# Nanobody substitutions at the surface of a FAS1-like dehydratase domain

The target is a FAS1-like dehydratase domain-containing protein from Bacillaceae, and the sequence may represent only one domain of it. The binding site spans helices, strands and adjoining loops, with nonpolar side chains lying among polar ones. All structures and binding outcomes described here come from computation, not experiment.

Target sequence: MIDKKWIGAKTDWIPITVTSKQIEQFCQTIDEKNPLYLDKHAAKKAGYEDILLPPTYPILFWQRLKIPWLIGDFTMIQSEQSFSYKQTLIANKRYHCQIDLKKLRTRGKQQFIVHRLSIVDKDKLAATSDTTMVLRYTEE

Starting nanobody (VHH): QVQLQESGGGLVQPGGSLRLSCAASGSRLRLFNFGWYRQPPGKQREWVATIEVFNDTEYADSVKGRFAISRDNAKNTVYLQMNDLKPEDTAVYYCNAFFMGAHSWGQGTQVTVSS

Structure prediction before any mutation:
Amino acid sequence: MIDKKWIGAKTDWIPITVTSKQIEQFCQTIDEKNPLYLDKHAAKKAGYEDILLPPTYPILFWQRLKIPWLIGDFTMIQSEQSFSYKQTLIANKRYHCQIDLKKLRTRGKQQFIVHRLSIVDKDKLAATSDTTMVLRYTEE
Amino acid sequence: QVQLQESGGGLVQPGGSLRLSCAASGSRLRLFNFGWYRQPPGKQREWVATIEVFNDTEYADSVKGRFAISRDNAKNTVYLQMNDLKPEDTAVYYCNAFFMGAHSWGQGTQVTVSS
Repeated sequence: MIDKKWIGAKTDWIPITVTSKQIEQFCQTIDEKNPLYLDKHAAKKAGYEDILLPPTYPILFWQRLKIPWLIGDFTMIQSEQSFSYKQTLIANKRYHCQIDLKKLRTRGKQQFIVHRLSIVDKDKLAATSDTTMVLRYTEE
Repeated sequence: QVQLQESGGGLVQPGGSLRLSCAASGSRLRLFNFGWYRQPPGKQREWVATIEVFNDTEYADSVKGRFAISRDNAKNTVYLQMNDLKPEDTAVYYCNAFFMGAHSWGQGTQVTVSS
């Protein structure tokens, strides 16, 4: 089980750059067809330097992060996510991201957890995503 | 919640081949990374292979060139093709799914390589 001493802990910041090909593959996976994510000419006409990341794309940034408190034998039985954008994320631009542990509540063999993914453009906050998880443990 | 069920293990002679399968069920499976791990007798579980969400693959040095991981998103099934099997490949093989910092595991399938 995650120790409550980890509340407020943060991962390292990692660099993230998302290619146009990765965005196209994501769009195919979720059946997204908006030309702002798929057509650079459409994105440039709308005033962007490149195609956009779909708003839910940052869920995949979790795959890149080492999260030292998320260890042990558990099952994730529920997750929900919210997203907040201060700027639109675009392809081929370098961002950095970090996850921090915001809330942790333990009840029996379950933990209720809120993580925040933060995405920055240099030193300026670009977006956040809060993920609420319910973890179930088989052993104490 | 993701559930994983392995199959295809068995007894095989050195130099032989086996194909392991992992049937996955759950939501948003196309966004998951999948992998295979193995636990040799009396040893710790070790990583074997990973297939990422967009089909990039990685292998442990001990199996590179002999094992191939693949996925069929239409069937929600992950495969491990094992060729040129050696006695040191004897282990319980576990399917793994990874999403949002969480690992899910199957119950394992036994592979025994013996003359």

Numbering is sequential along each chain and follows no antibody scheme. In the starting model, the binder's CDR1 touches target F26, T29, L60 and S79, and CDR2 lies against target Q25, F26 and L60. CDR3 extends from target I59, W62 and Q63 to strand residues including F74, M76 and Q81. Each variant is built on the running best and compared with it, and all substitutions are in the binder.

## F99D

Predicted affinity decreases sharply with F99D. The original CDR3 phenylalanine rests against target I59, whereas the aspartate variant has no reliably modelled binding pose. A likely reason is that a carboxylate is costly to strip of water and gains little from a hydrocarbon neighbour. The starting design remains the running best.

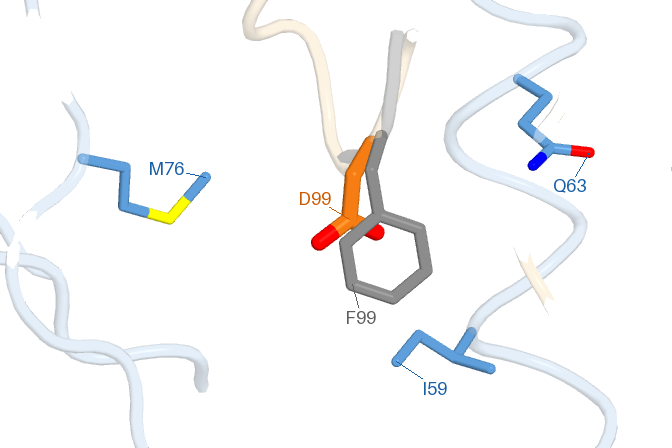
F99D near target I59, Q63 and M76, with the old side chain gray, the new one orange and target residues blue. Here and below, any dashes link polar atoms that lie close in one sampled model; the text follows the consensus of the predictions, so the two can differ.

## G101N

G101N gives a poorer predicted binder and is set aside. The CDR3 glycine only grazes target W62, L70 and F74, while asparagine hydrogen-bonds to the backbone of target L65 and lies against I67. These added contacts do not explain the decrease.

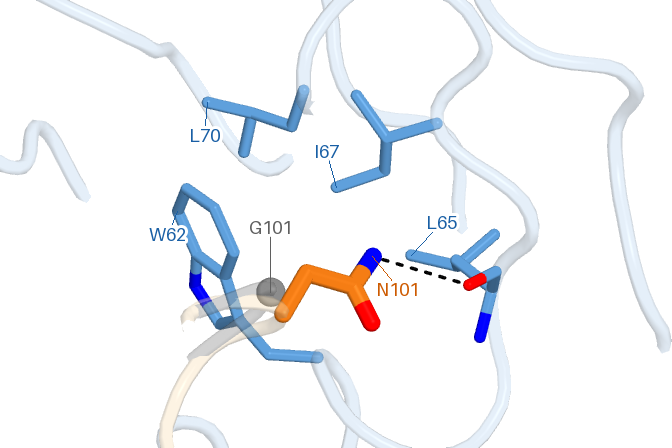
G101N with target W62, L65, I67 and L70.

## F54L

Predicted binding is stronger with F54L, which becomes the running best. Leucine keeps this CDR2 position's contacts with target Q25, F26 and L60 and adds Q22. Elsewhere, binder R30 gains a hydrogen bond to the target T29 backbone, binder N33 gains one to target Q63, and binder V53 meets target L60, although binder M100 leaves target M133. The smaller side chain may let the neighbouring loops settle more closely on the helices.

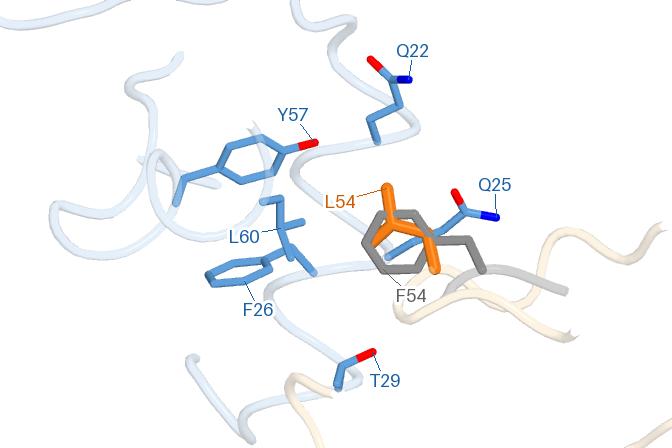
F54L among target Q22, Q25, F26, T29, Y57 and L60.

## L54E/A102K

L54E/A102K is expected to reduce affinity greatly and is dropped. Glutamate retains target Q22 and hydrogen-bonds to Y57, but gives up Q25, F26 and L60. In CDR3, lysine stays against target F74 and bonds to its backbone while losing M76. Hydrogen bonds from binder R28 to target Q81 and binder N33 to target Q63 also disappear. Both substitutions bring charge to nonpolar patches, so either could be responsible.

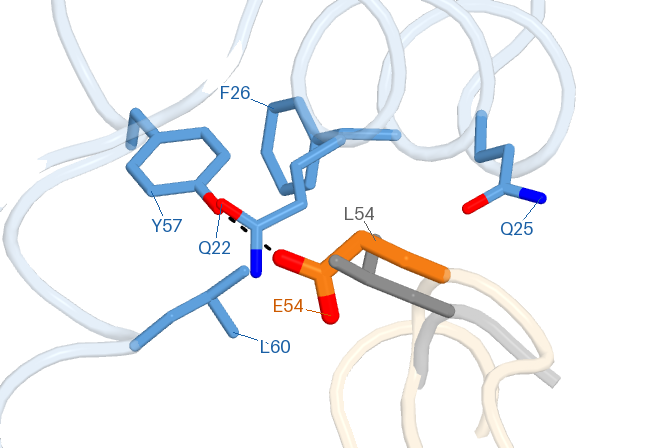
L54E with target Q22, Q25, F26, Y57 and L60.

## G101N/A102V

Predicted affinity increases with G101N/A102V, and both substitutions are carried forward. Where glycine hardly reached the target, asparagine now hydrogen-bonds to the backbone of target W62 and L65 and contacts W62 and I67. Valine covers target F74 and M76, as alanine did, with more nonpolar surface.

G101N alone gave weaker predicted binding before F54L was present, so its effect may depend on context. Valine could help position the asparagine, but the gain cannot be assigned to either residue.

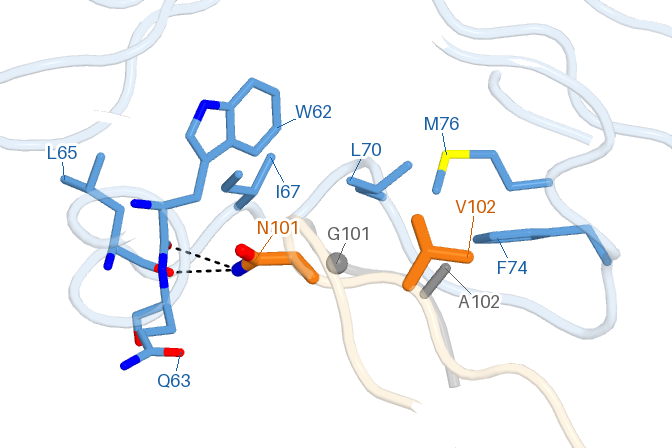
G101N/A102V with target W62, Q63, L65, I67, L70, F74 and M76.

## R30P/V102A

The R30P/V102A variant is a poorer predicted binder and is not retained. In CDR1, arginine lies against target T29 and hydrogen-bonds to its backbone, which proline's side chain cannot do. The pose shifts, placing proline against target T56, Q81 and F83, while alanine at 102 keeps target M76 but loses F74. Binder V2 forms a backbone hydrogen bond with target I77, but binder R28 loses its bonds to target S79 and Q81. The new arrangement apparently fails to repay the lost contacts.

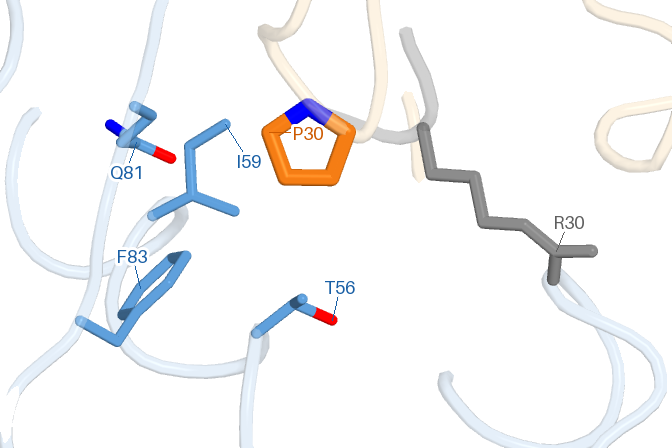
R30P with target T56, I59, Q81 and F83, the old binder laid onto the new pose.

## M100L

M100L is expected to enhance affinity and joins the running best. Methionine at this CDR3 position contacts target I59, W62, Q81, T131 and M133. Leucine keeps W62, Q81 and M133, leaves I59 and T131, and adds M76. Since the contacts do not broaden, the gain may reflect shape: a branched, less flexible side chain could suit this largely nonpolar surface and lose less freedom on binding.

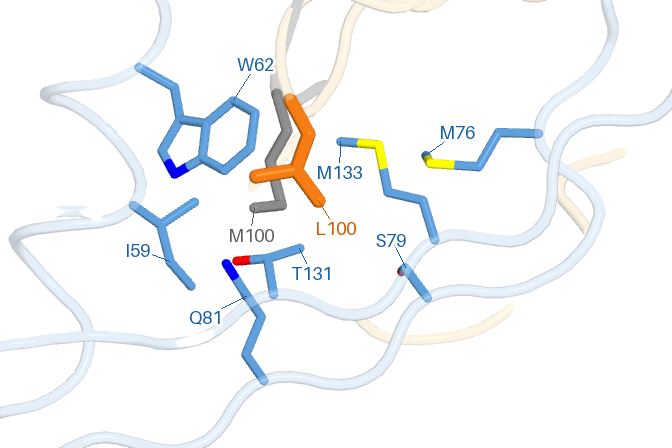
M100L among target I59, W62, M76, S79, Q81, T131 and M133.

## V53I/F99L

Predicted binding is much weaker with V53I/F99L, so the running best stands. Isoleucine in CDR2 reproduces valine's contacts with target F26, T29 and L60, including a backbone hydrogen bond to T29. At 99, phenylalanine now spans target I59 and M76, but leucine reaches only I59. Binder L54 loses target L60, and binder L100 trades target Q81 for I59. Crowding at 53 and reduced coverage at 99 are both plausible, and this variant does not separate them.

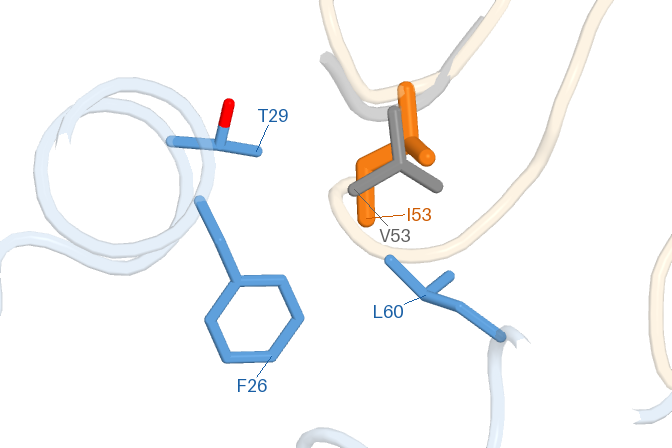
V53I beside target F26, T29 and L60.

## R28S/F99L

With R28S/F99L, predicted affinity decreases, and neither substitution is kept. The CDR1 arginine hydrogen-bonds to target S79 and Q81, whereas serine makes no lasting contact. Leucine at 99 again holds target I59 without M76, and binder L100 exchanges target Q81 for T131. The decrease is smaller than with V53I/F99L, which hints that V53I contributed to that result.

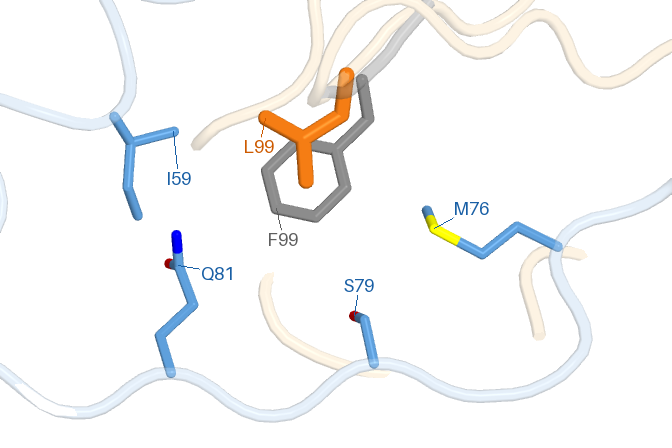
F99L with target I59, M76, S79 and Q81.

## V53D

V53D produces a far poorer predicted binder and is discarded. Valine sits against target F26, T29 and L60, with its backbone bonded to T29, but aspartate leaves the model without a dependable pose. Because the two side chains are similar in size, the likely problem is a charge placed against the target's phenylalanine and leucine.

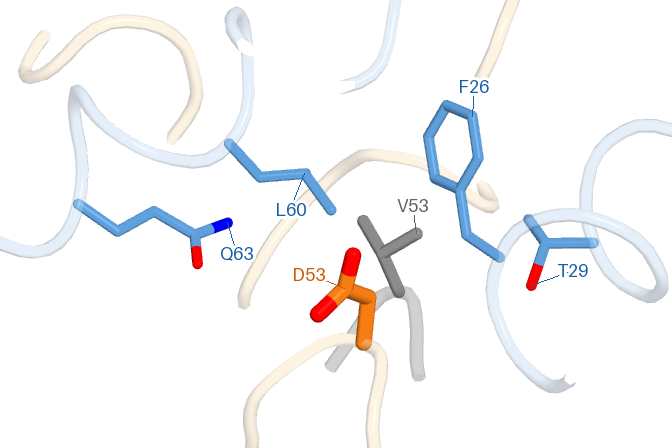
V53D with target F26, T29, L60 and Q63.

## R28Y/D56E

Predicted binding is weaker for R28Y/D56E, leaving the running best unchanged. Tyrosine forms no persistent contact in place of arginine's hydrogen bonds to target S79 and Q81. In CDR2, both aspartate and glutamate at 56 only brush target Q25. The visible loss is therefore at 28, although an effect of D56E cannot be excluded.

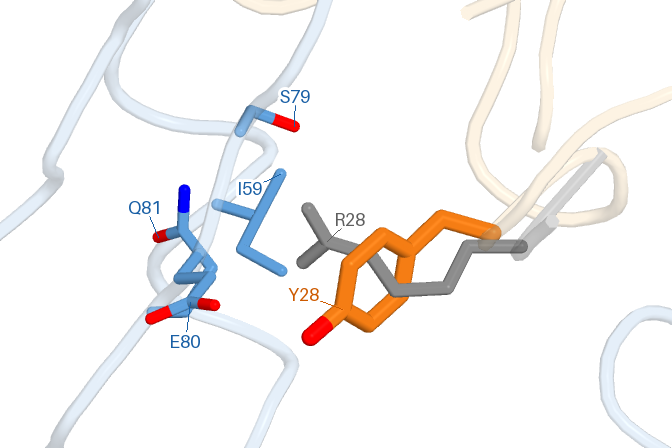
R28Y near target I59, S79, E80 and Q81.

## R28S

On its own, R28S is expected to reduce affinity and is not adopted. The hydrogen bonds to target S79 and Q81 vanish, and serine finds no stable partner. Together with the tyrosine variant, this suggests that the strand favors arginine's long reach and multiple hydrogen-bond donors. R28S alone gives a decrease broadly like that of R28S/F99L, so the cost of F99L remains uncertain.

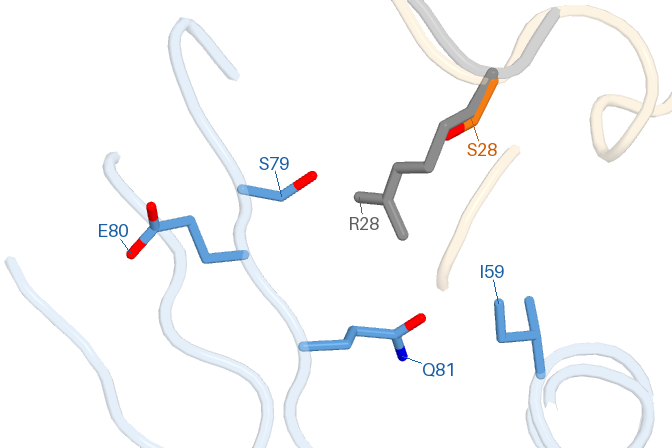
R28S near target I59, S79, E80 and Q81.

## L31D

Predicted affinity decreases steeply with L31D, and leucine stays. This CDR1 residue normally rests on target F26, and with aspartate no convincing pose emerges. As at binder positions 53 and 99, a carboxylate appears poorly suited to a nonpolar contact, even one as limited as this.

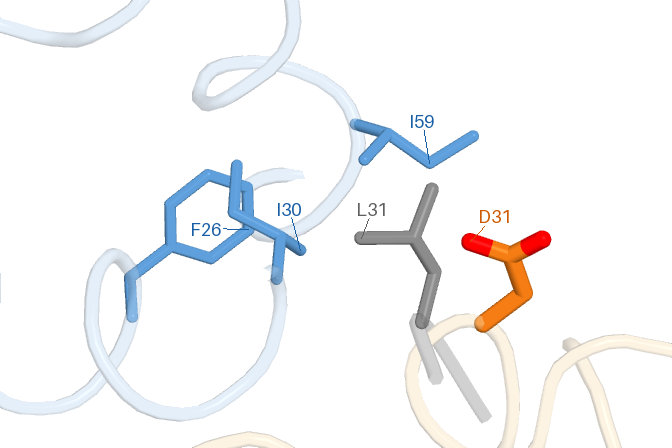
Binder substitution L31D with target F26, I30 and I59.

## R30I

R30I makes predicted binding much weaker and is rejected. Isoleucine cannot donate arginine's hydrogen bond to the target T29 backbone and scarcely meets that residue. The losses extend to the other loops: binder V53 no longer packs against target T29, binder L100 leaves target Q81, and binder N101 loses its bond to the target Q63 backbone. Binder R30 may thus help seat the interface as a whole.

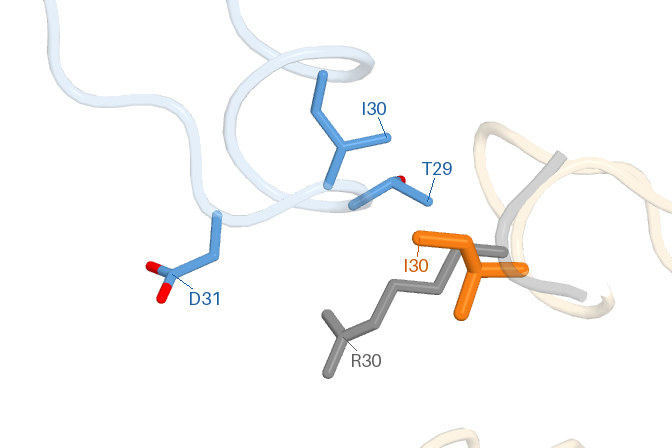
Binder substitution R30I beside target T29, I30 and D31.

## R30K/N101T

A much poorer predicted binder results from R30K/N101T, which is not carried forward. Lysine preserves the positive charge and the contact with target T29, but not the backbone hydrogen bond. In the running best, binder N101 bonds to the backbone of target W62, Q63 and L65, whereas threonine merely touches W62. Both positions seem sensitive to the placement of their hydrogen-bonding groups, though their separate contributions are unknown.

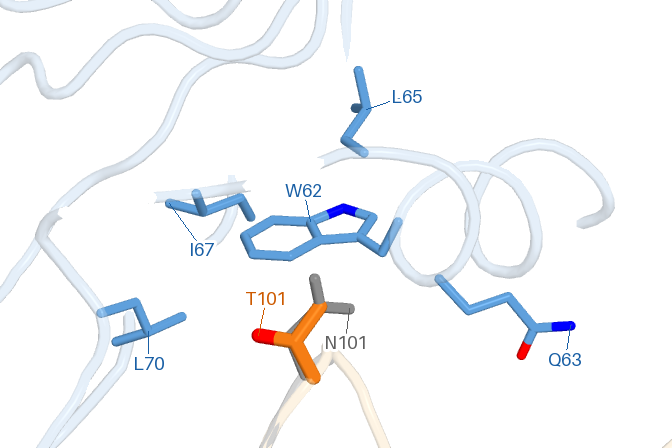
N101T with target W62, Q63, L65, I67 and L70.

## R30Y/F98Y

R30Y/F98Y is expected to reduce affinity substantially, and the running best is retained. Tyrosine at 30 contacts target T29 and I30 but lacks arginine's bond to the T29 backbone. In CDR3, tyrosine at 98 lies against target Q63, which phenylalanine only skims. Meanwhile, binder V53 loses target F26 and T29, including its backbone hydrogen bond. A bulky ring at 30 may displace CDR2, but F98Y could also contribute.

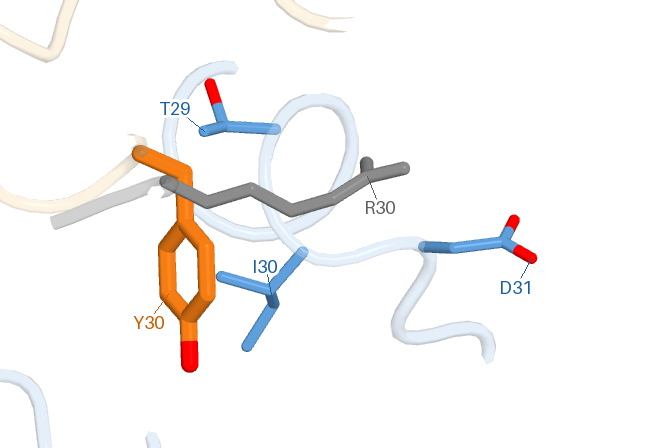
Binder substitution R30Y beside target T29, I30 and D31.

## R30N

Predicted affinity decreases with R30N, so arginine remains. Asparagine keeps the hydrogen bond to the target T29 backbone but loses the packing against that residue, and binder V53 loses target F26. The decrease is smaller than with R30I, suggesting that the bond supplies part of arginine's value and its long side chain supplies more.

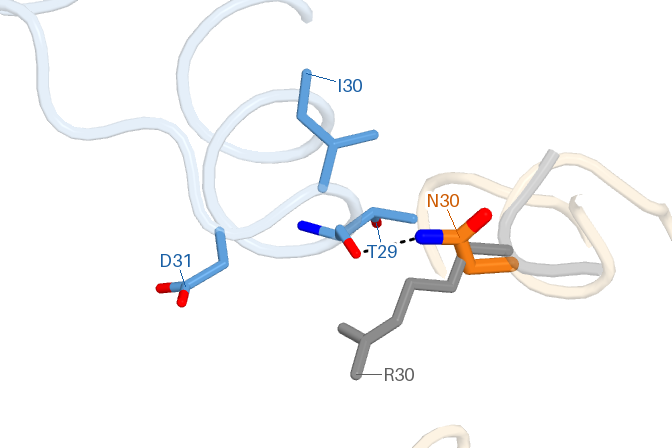
Binder substitution R30N beside target T29, I30 and D31.

## L54V

L54V gives weaker predicted binding and is not kept. Valine retains target F26 and L60, adds Y57 and makes a backbone hydrogen bond to Q25, but it loses leucine's packing against Q22 and Q25. Since leucine is also favored over phenylalanine, this position appears to call for an intermediate size, long enough to reach along the helix without an aromatic ring's bulk.

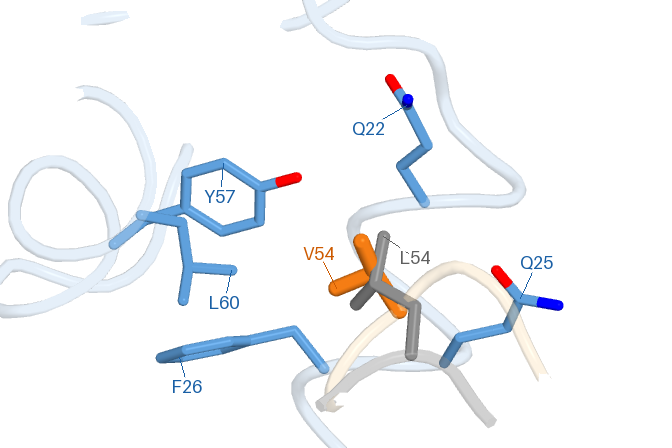
L54V with target Q22, Q25, F26, Y57 and L60.

## The overall best design

The best design carries F54L/M100L/G101N/A102V. Its predicted binding is much stronger than that of the starting nanobody, and its interface is modelled with confidence.

Final sequence: QVQLQESGGGLVQPGGSLRLSCAASGSRLRLFNFGWYRQPPGKQREWVATIEVLNDTEYADSVKGRFAISRDNAKNTVYLQMNDLKPEDTAVYYCNAFFLNVHSWGQGTQVTVSS

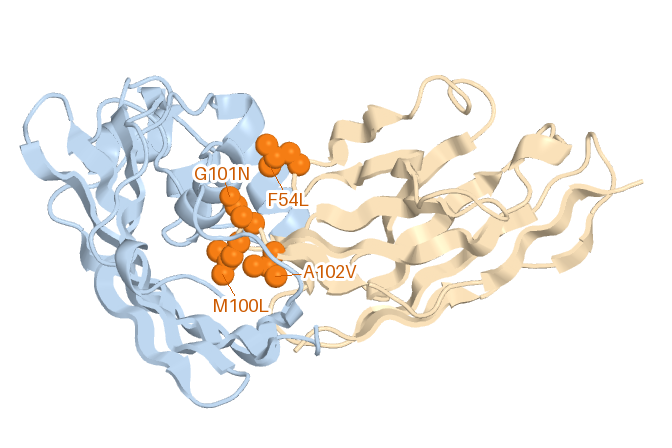
The whole final complex, with the target pale blue, the binder pale orange and side chains that differ from the start shown as orange spheres.

## What the predictions favor at this site

The predictions favor well-fitted nonpolar side chains over two regions of the target. Binder L31, V53 and L54 gather around target F26, with the latter two also covering L60. In CDR3, binder F99 spans target I59 and M76, binder L100 sits among target W62, M76, Q81 and M133, and binder V102 covers target F74 and M76. Leucine is preferred to phenylalanine or valine at 54 and to methionine at 100.

Polar contacts flank this packing. Arginine is favored at binder 28, reaching target S79 and Q81, and at binder 30, where it both lies against target T29 and bonds to its backbone. Binder N33 bonds to target Q63, and binder N101 to the backbone of target W62, Q63 and L65. The predicted benefit of N101 is seen only alongside V102 and L54.

The clearest thing to avoid is charge on the nonpolar patches: aspartate at binder 31, 53 or 99 sharply weakens predicted binding, as does L54E/A102K. The predictions also disfavor replacing either arginine, and they caution against assuming that an added hydrogen bond or a conservative substitution will help.